The starting design is an antibody Fv whose heavy chain (HC) and light chain (LC) sit against the inhibitor I9 domain of subtilisin-like protease 3 from Arthroderma benhamiae.

Target: SYIVVMKDGVTAEDFDSHISSVAATHSLNKAKRGSETVGHKDSFNINGWRAYNGHFDEATIESILKDDKVNYVEHDRVVKLA

Starting design: VH: QVQLQESGPGLVAPSQSLSITCTVSGFSLTDYYVNWVRQPPGKGLEWLGMIDYDGDTYYNSALKSRLSISKDNSKSQVFLKMNSLHTDDTARYYCARYSLLILDYWGQGTTLTVSS VL: DIVLTQSPASLSASVGETVTITCRASGNAYKLLAWYQQKQGKSPQLLVYYINRLADGVPSRFSGSGSGTQYSLKINSLQPEDFGSYYCQHSEDTSATFGGGTKLEIK

All structures and binding effects here are computed, not measured. Numbering is sequential along each chain, and residues without an HC or LC label belong to the target.

HC CDR3 lies between the helix carrying Glu58 and the strand carrying His75, while HC CDR2 reaches Arg33. The LC covers Glu62, Leu65 and Lys66 on that helix and the neighboring strand. Each step mutates the parent sequence, the best design so far.

## Step 1: HC 32 and 54

HC Tyr32 packs against His75, and HC Asp54 forms a salt bridge with Arg33. Do HC p.Tyr32Arg and p.Asp54Leu cost any predicted binding?

No, it holds, and the parent stays. The arginine hydrogen-bonds to His75 and the leucine rests against Arg33. HC Asp56 picks up a salt bridge to Arg33, perhaps compensating.

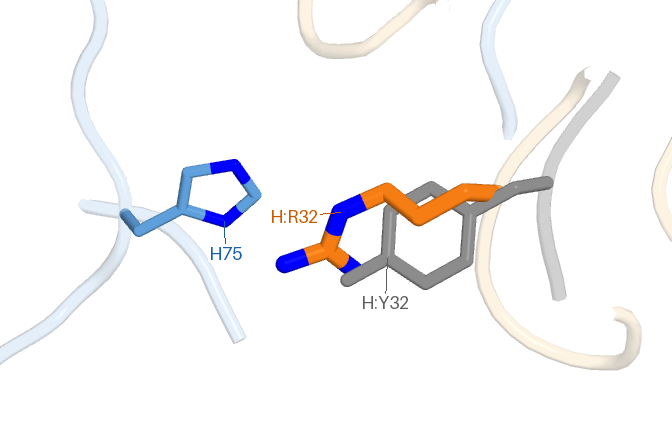
HC p.Tyr32Arg beside His75, with the old side chain gray, the new one orange and target residues blue. In every panel, a dashed line is a polar contact in that particular model; some don't hold up in repeat predictions, and the text doesn't count them.

## Step 2: LC 32

LC Leu32 lies against Leu65 and Lys66. Does LC p.Leu32Trp compromise predicted binding?

Yes, severely, so it is dropped. The variant cannot be placed reliably on the target. Tryptophan is probably too bulky for this spot against the helix.

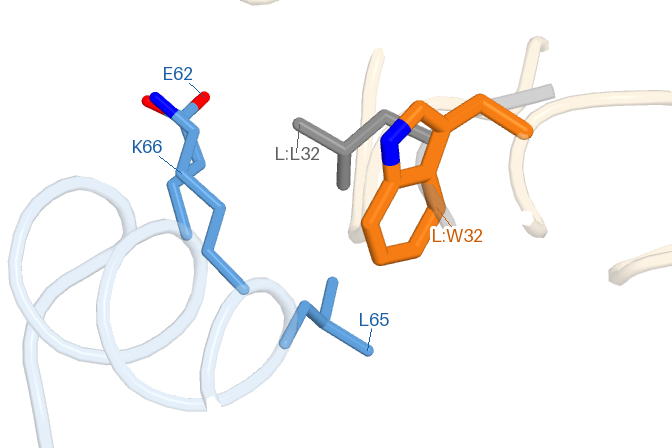
LC p.Leu32Trp with Glu62, Leu65 and Lys66.

## Step 3: HC 100 and LC 32

HC Leu100 touches Tyr2, Ile61, Val73, Glu74 and His75, and its backbone bonds to Glu58. LC Leu32 meets Leu65 and Lys66. Is the Fv predicted to bind better with HC p.Leu100Thr and LC p.Leu32Ile?

Yes, and both enter the parent sequence. Threonine gives up Glu74 and His75, isoleucine keeps both helix contacts, and HC Tyr98 now reaches Glu58. Branched isoleucine may fit the helix better, but neither mutation can be credited alone.

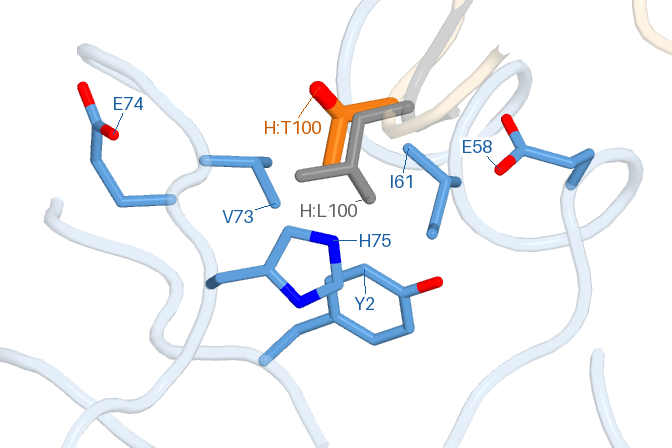
HC p.Leu100Thr with Tyr2, Glu58, Ile61, Val73, Glu74 and His75.

## Step 4: HC 98 and LC 49

HC Tyr98 packs against Glu58, and LC Tyr49, in the framework, hydrogen-bonds to Glu74. Do HC p.Tyr98Ile and LC p.Tyr49His send predicted binding up, down or neither?

Down, and the parent stays. Neither replacement keeps a stable contact, probably because both are shorter than tyrosine.

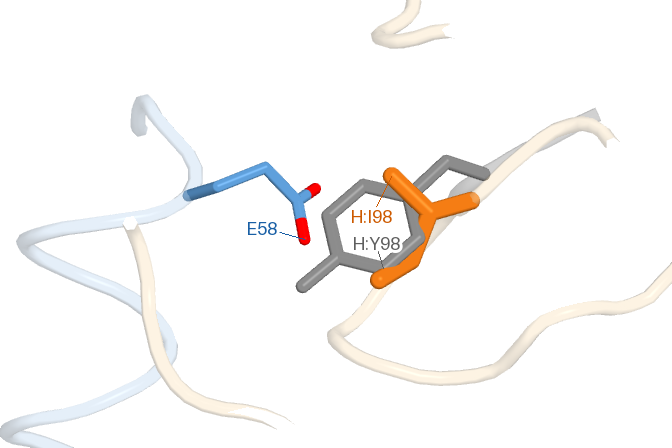
HC p.Tyr98Ile near Glu58.

## Step 5: HC 99

HC Ser99 hydrogen-bonds to His75. Does HC p.Ser99Arg cost any predicted binding?

Yes, so serine stays. Arginine leans on Tyr2 and His75 without that bond, and HC Tyr53 loses its bond to the Glu58 backbone. The longer side chain may nudge the Fv out of position.

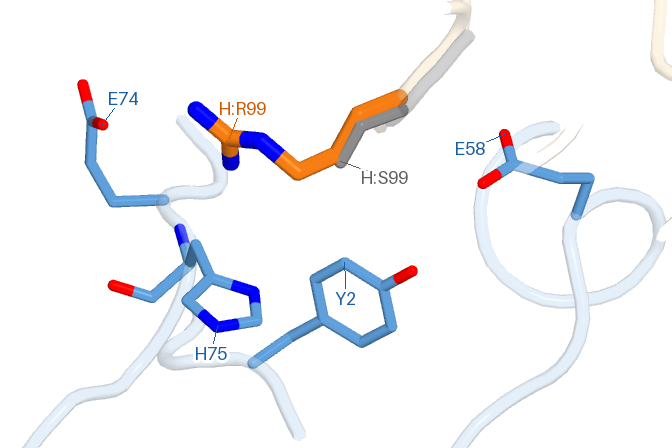
HC p.Ser99Arg with Tyr2, Glu58, Glu74 and His75.

## Step 6: HC 99 and LC 93

HC Ser99 bonds to His75. LC Asp93 touches Glu58 and Ala59 and bonds through its backbone to Glu62, whose negative charge it shares. Does HC p.Ser99Arg with LC p.Asp93His compromise modelled binding?

No, the pair roughly matches the parent, which stays. Arginine now bonds to His75, and histidine replaces the repulsion with another hydrogen bond to Glu62. Given step 5, histidine appears to offset the arginine's cost.

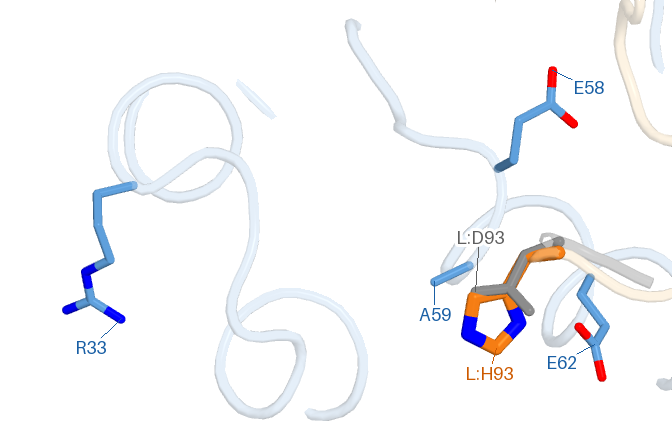
LC p.Asp93His with Arg33, Glu58, Ala59 and Glu62.

## Step 7: HC 53 and 99

HC Tyr53 rests on Asp57 and bonds to the Glu58 backbone, while HC Ser99 bonds to His75. Is binding expected to improve with HC p.Tyr53Glu and p.Ser99Glu?

No, it worsens, and both are discarded. HC Glu99 keeps the bond and touches Tyr2, but HC Glu53 disengages and HC Tyr32 leaves His75. Added negative charge probably suits this acidic surface poorly.

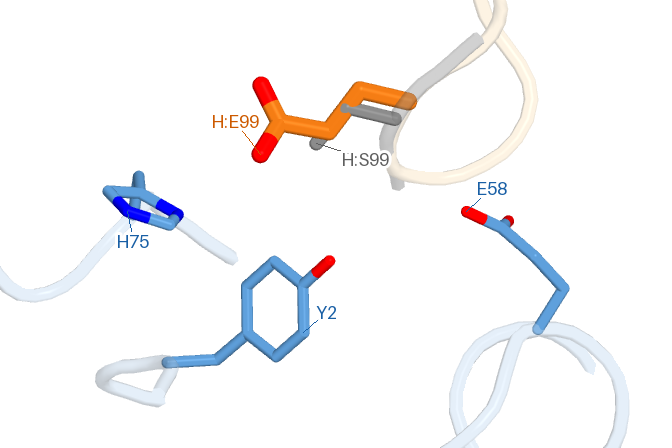
HC p.Ser99Glu with Tyr2, Glu58 and His75.

## Step 8: HC 33 and 52

HC Tyr33 packs against Glu58, and HC Asp52 pairs with Arg33. Which way does predicted binding move with HC p.Tyr33Asn and p.Asp52Gly?

Down, leaving the parent unchanged. Asparagine only grazes Glu58, and glycine cannot form the salt bridge. HC Tyr53 loses its contacts and HC Leu101 its backbone bond to Glu58, suggesting that the whole patch loosens.

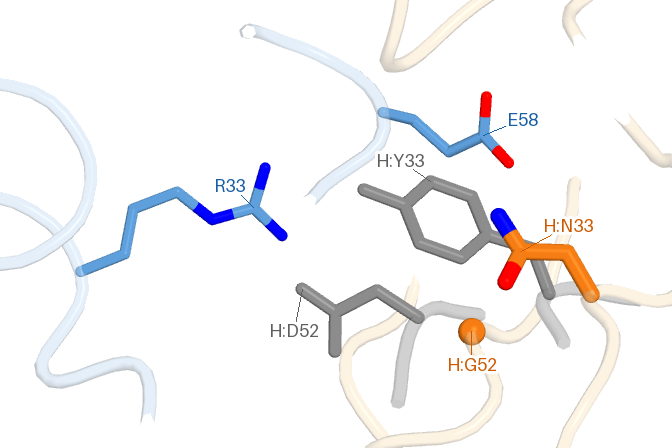
HC p.Tyr33Asn and p.Asp52Gly with Arg33 and Glu58.

## Step 9: HC 33 and LC 93

HC Tyr33 and LC Asp93 both touch Glu58, and the latter also meets Ala59 and Glu62. Do HC p.Tyr33Gln and LC p.Asp93Arg cost any computed binding?

Yes, and neither is kept. Arginine preserves the contacts without the repulsion, but glutamine scarcely reaches Glu58, and HC Tyr98 and HC Leu101 lose contacts with the helix. As in step 8, the missing ring is a plausible cause, though it is not isolated.

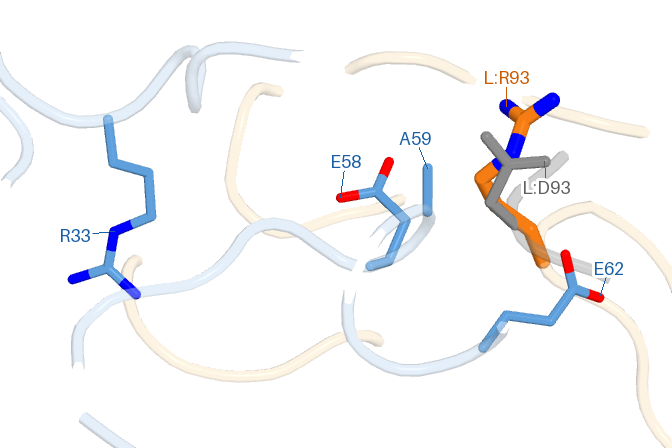
LC p.Asp93Arg with Arg33, Glu58, Ala59 and Glu62.

## Step 10: LC 50

LC Tyr50 touches Leu65, Tyr72 and Val73 and bonds to the Val73 backbone. Does LC p.Tyr50Gln compromise predicted binding?

No, it is an improvement and joins the parent sequence. Glutamine keeps all these contacts, while LC Lys31 trades backbone bonds to Leu65 and Asp67 for one to Asn71. The slimmer side chain may let the LC settle against the strand.

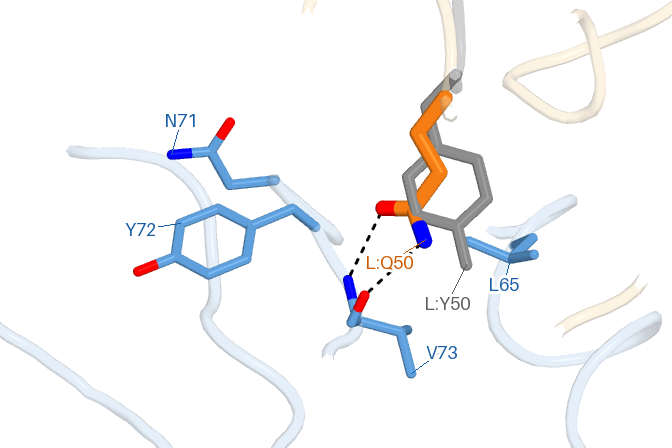
LC p.Tyr50Gln with Leu65, Asn71, Tyr72 and Val73.

## Step 11: HC 54

HC Asp54 forms a salt bridge with Arg33. Is the Fv predicted to bind better with HC p.Asp54Glu?

No, about the same, so aspartate stays. Glutamate merely brushes Arg33, Gly34 and Ser35. As step 1 suggests, this bridge seems dispensable.

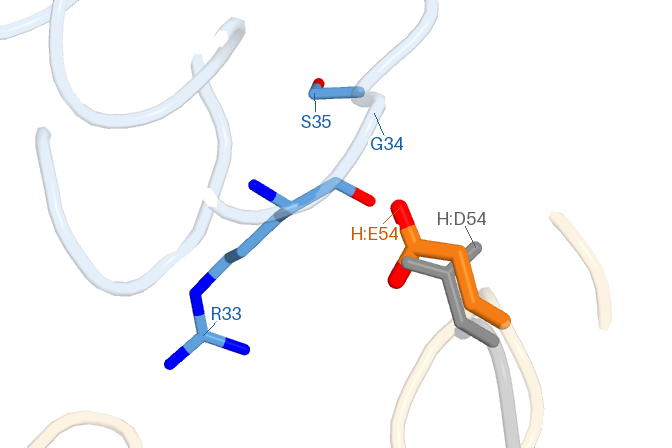
HC p.Asp54Glu with Arg33, Gly34 and Ser35.

## Step 12: HC 32

HC Tyr32 packs against His75 and hydrogen-bonds to it. Is predicted binding up, down or flat with HC p.Tyr32Val?

Flat, and the parent stays. Valine makes no lasting contact, and HC Tyr98 and LC Tyr49 lose their packing on Glu58 and Glu74. These contacts apparently contribute little.

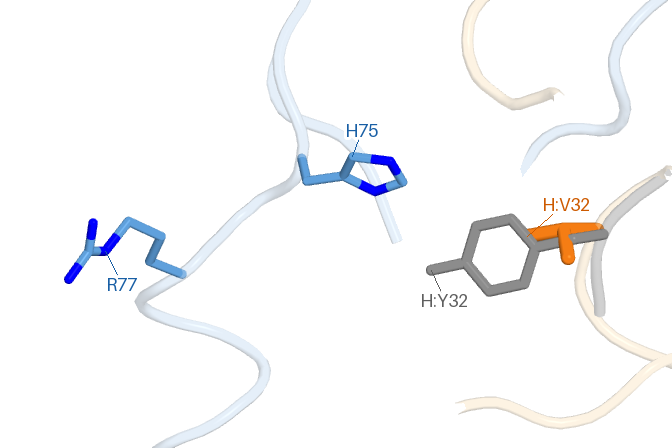
HC p.Tyr32Val near His75 and Arg77.

## Step 13: LC 32 and 92

LC Ile32 touches Glu62, Leu65 and Lys66, while LC Glu92 sits against the like-charged Glu62. Do LC p.Ile32Ala and p.Glu92His cost any predicted binding?

Yes, so both are dropped. Histidine bonds to Glu62, but alanine falls short of the helix. The lost hydrophobic packing may outweigh the new bond.

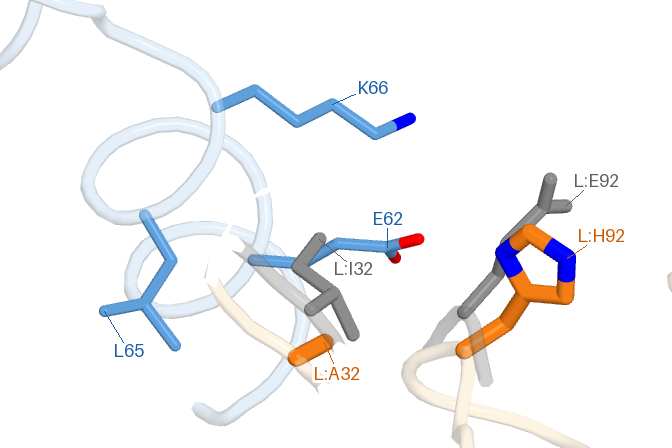
LC p.Ile32Ala and p.Glu92His with Glu62, Leu65 and Lys66.

## Step 14: HC 52 and LC 31

HC Asp52 pairs with Arg33, and LC Lys31 packs against Asn71 and bonds to its backbone. Do HC p.Asp52Gln and LC p.Lys31His compromise modelled binding?

Yes, badly, and the parent stays. No dependable arrangement emerges, so the cause is uncertain. Removing a charge pair and a long backbone-bonding side chain together may release both chains.

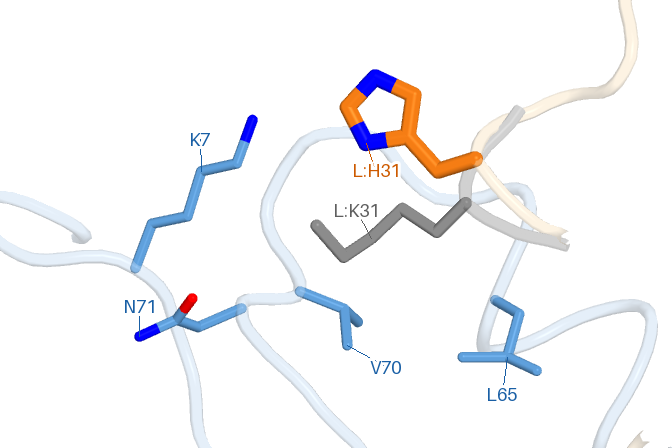
LC p.Lys31His, overlaid on the parent's pose, with Lys7, Leu65, Val70 and Asn71.

## Step 15: HC 98 and 100

HC Tyr98 packs against Glu58. HC Thr100 touches Tyr2 and bonds through its backbone to Glu58. Is predicted binding better with HC p.Tyr98Lys and p.Thr100Leu?

Yes, and both are kept. Leucine regains Ile61, Val73, Glu74 and His75, and LC Glu92 gains a salt bridge with Lys66. Lysine hardly meets Glu58, though its charge may suit the acidic surroundings. Either mutation could contribute, and leucine's return suggests that threonine may not explain step 3.

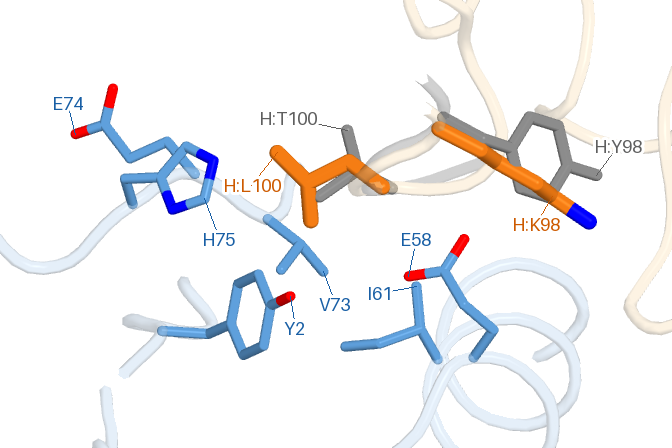
HC p.Thr100Leu and p.Tyr98Lys with Tyr2, Glu58, Ile61, Val73, Glu74 and His75.

## What this target wants

The best design carries HC p.Tyr98Lys, LC p.Leu32Ile and LC p.Tyr50Gln. Its interface is confidently modelled, and it is predicted to bind far better than the start.

Final design: VH: QVQLQESGPGLVAPSQSLSITCTVSGFSLTDYYVNWVRQPPGKGLEWLGMIDYDGDTYYNSALKSRLSISKDNSKSQVFLKMNSLHTDDTARYYCARKSLLILDYWGQGTTLTVSS VL: DIVLTQSPASLSASVGETVTITCRASGNAYKILAWYQQKQGKSPQLLVYQINRLADGVPSRFSGSGSGTQYSLKINSLQPEDFGSYYCQHSEDTSATFGGGTKLEIK

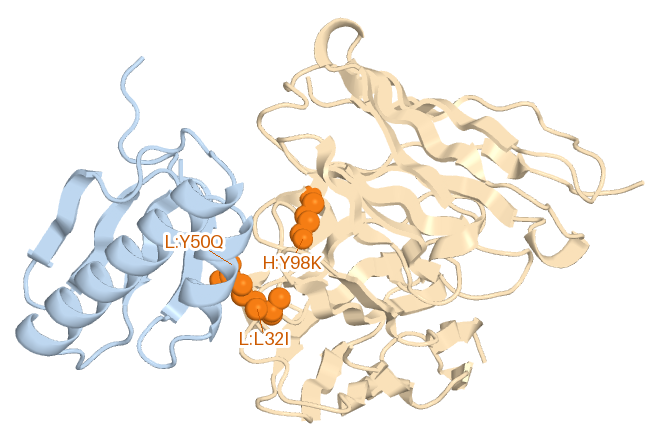
The final complex, target pale blue and binder pale orange, with side chains that differ from the start as orange spheres.

The predictions favor aliphatic packing along the helix and strand: HC Leu100 and HC Leu101 around Ile61, and a medium-sized side chain such as LC Ile32 on Leu65 and Lys66. They also favor glutamine at LC 50 for the Val73 backbone and a small hydrogen-bonding residue at HC 99 for His75.

On evidence from paired mutations only, they support keeping HC Tyr33 and HC Tyr53 around Glu58, HC Asp52 opposite Arg33 and LC Lys31 beside Asn71, and placing lysine at HC 98. HC 32 and HC 54 appear tolerant. The predictions argue against tryptophan at LC 32 and arginine alone at HC 99 and, less certainly, against alanine at LC 32 or extra acidic residues near Asp57 and Glu58.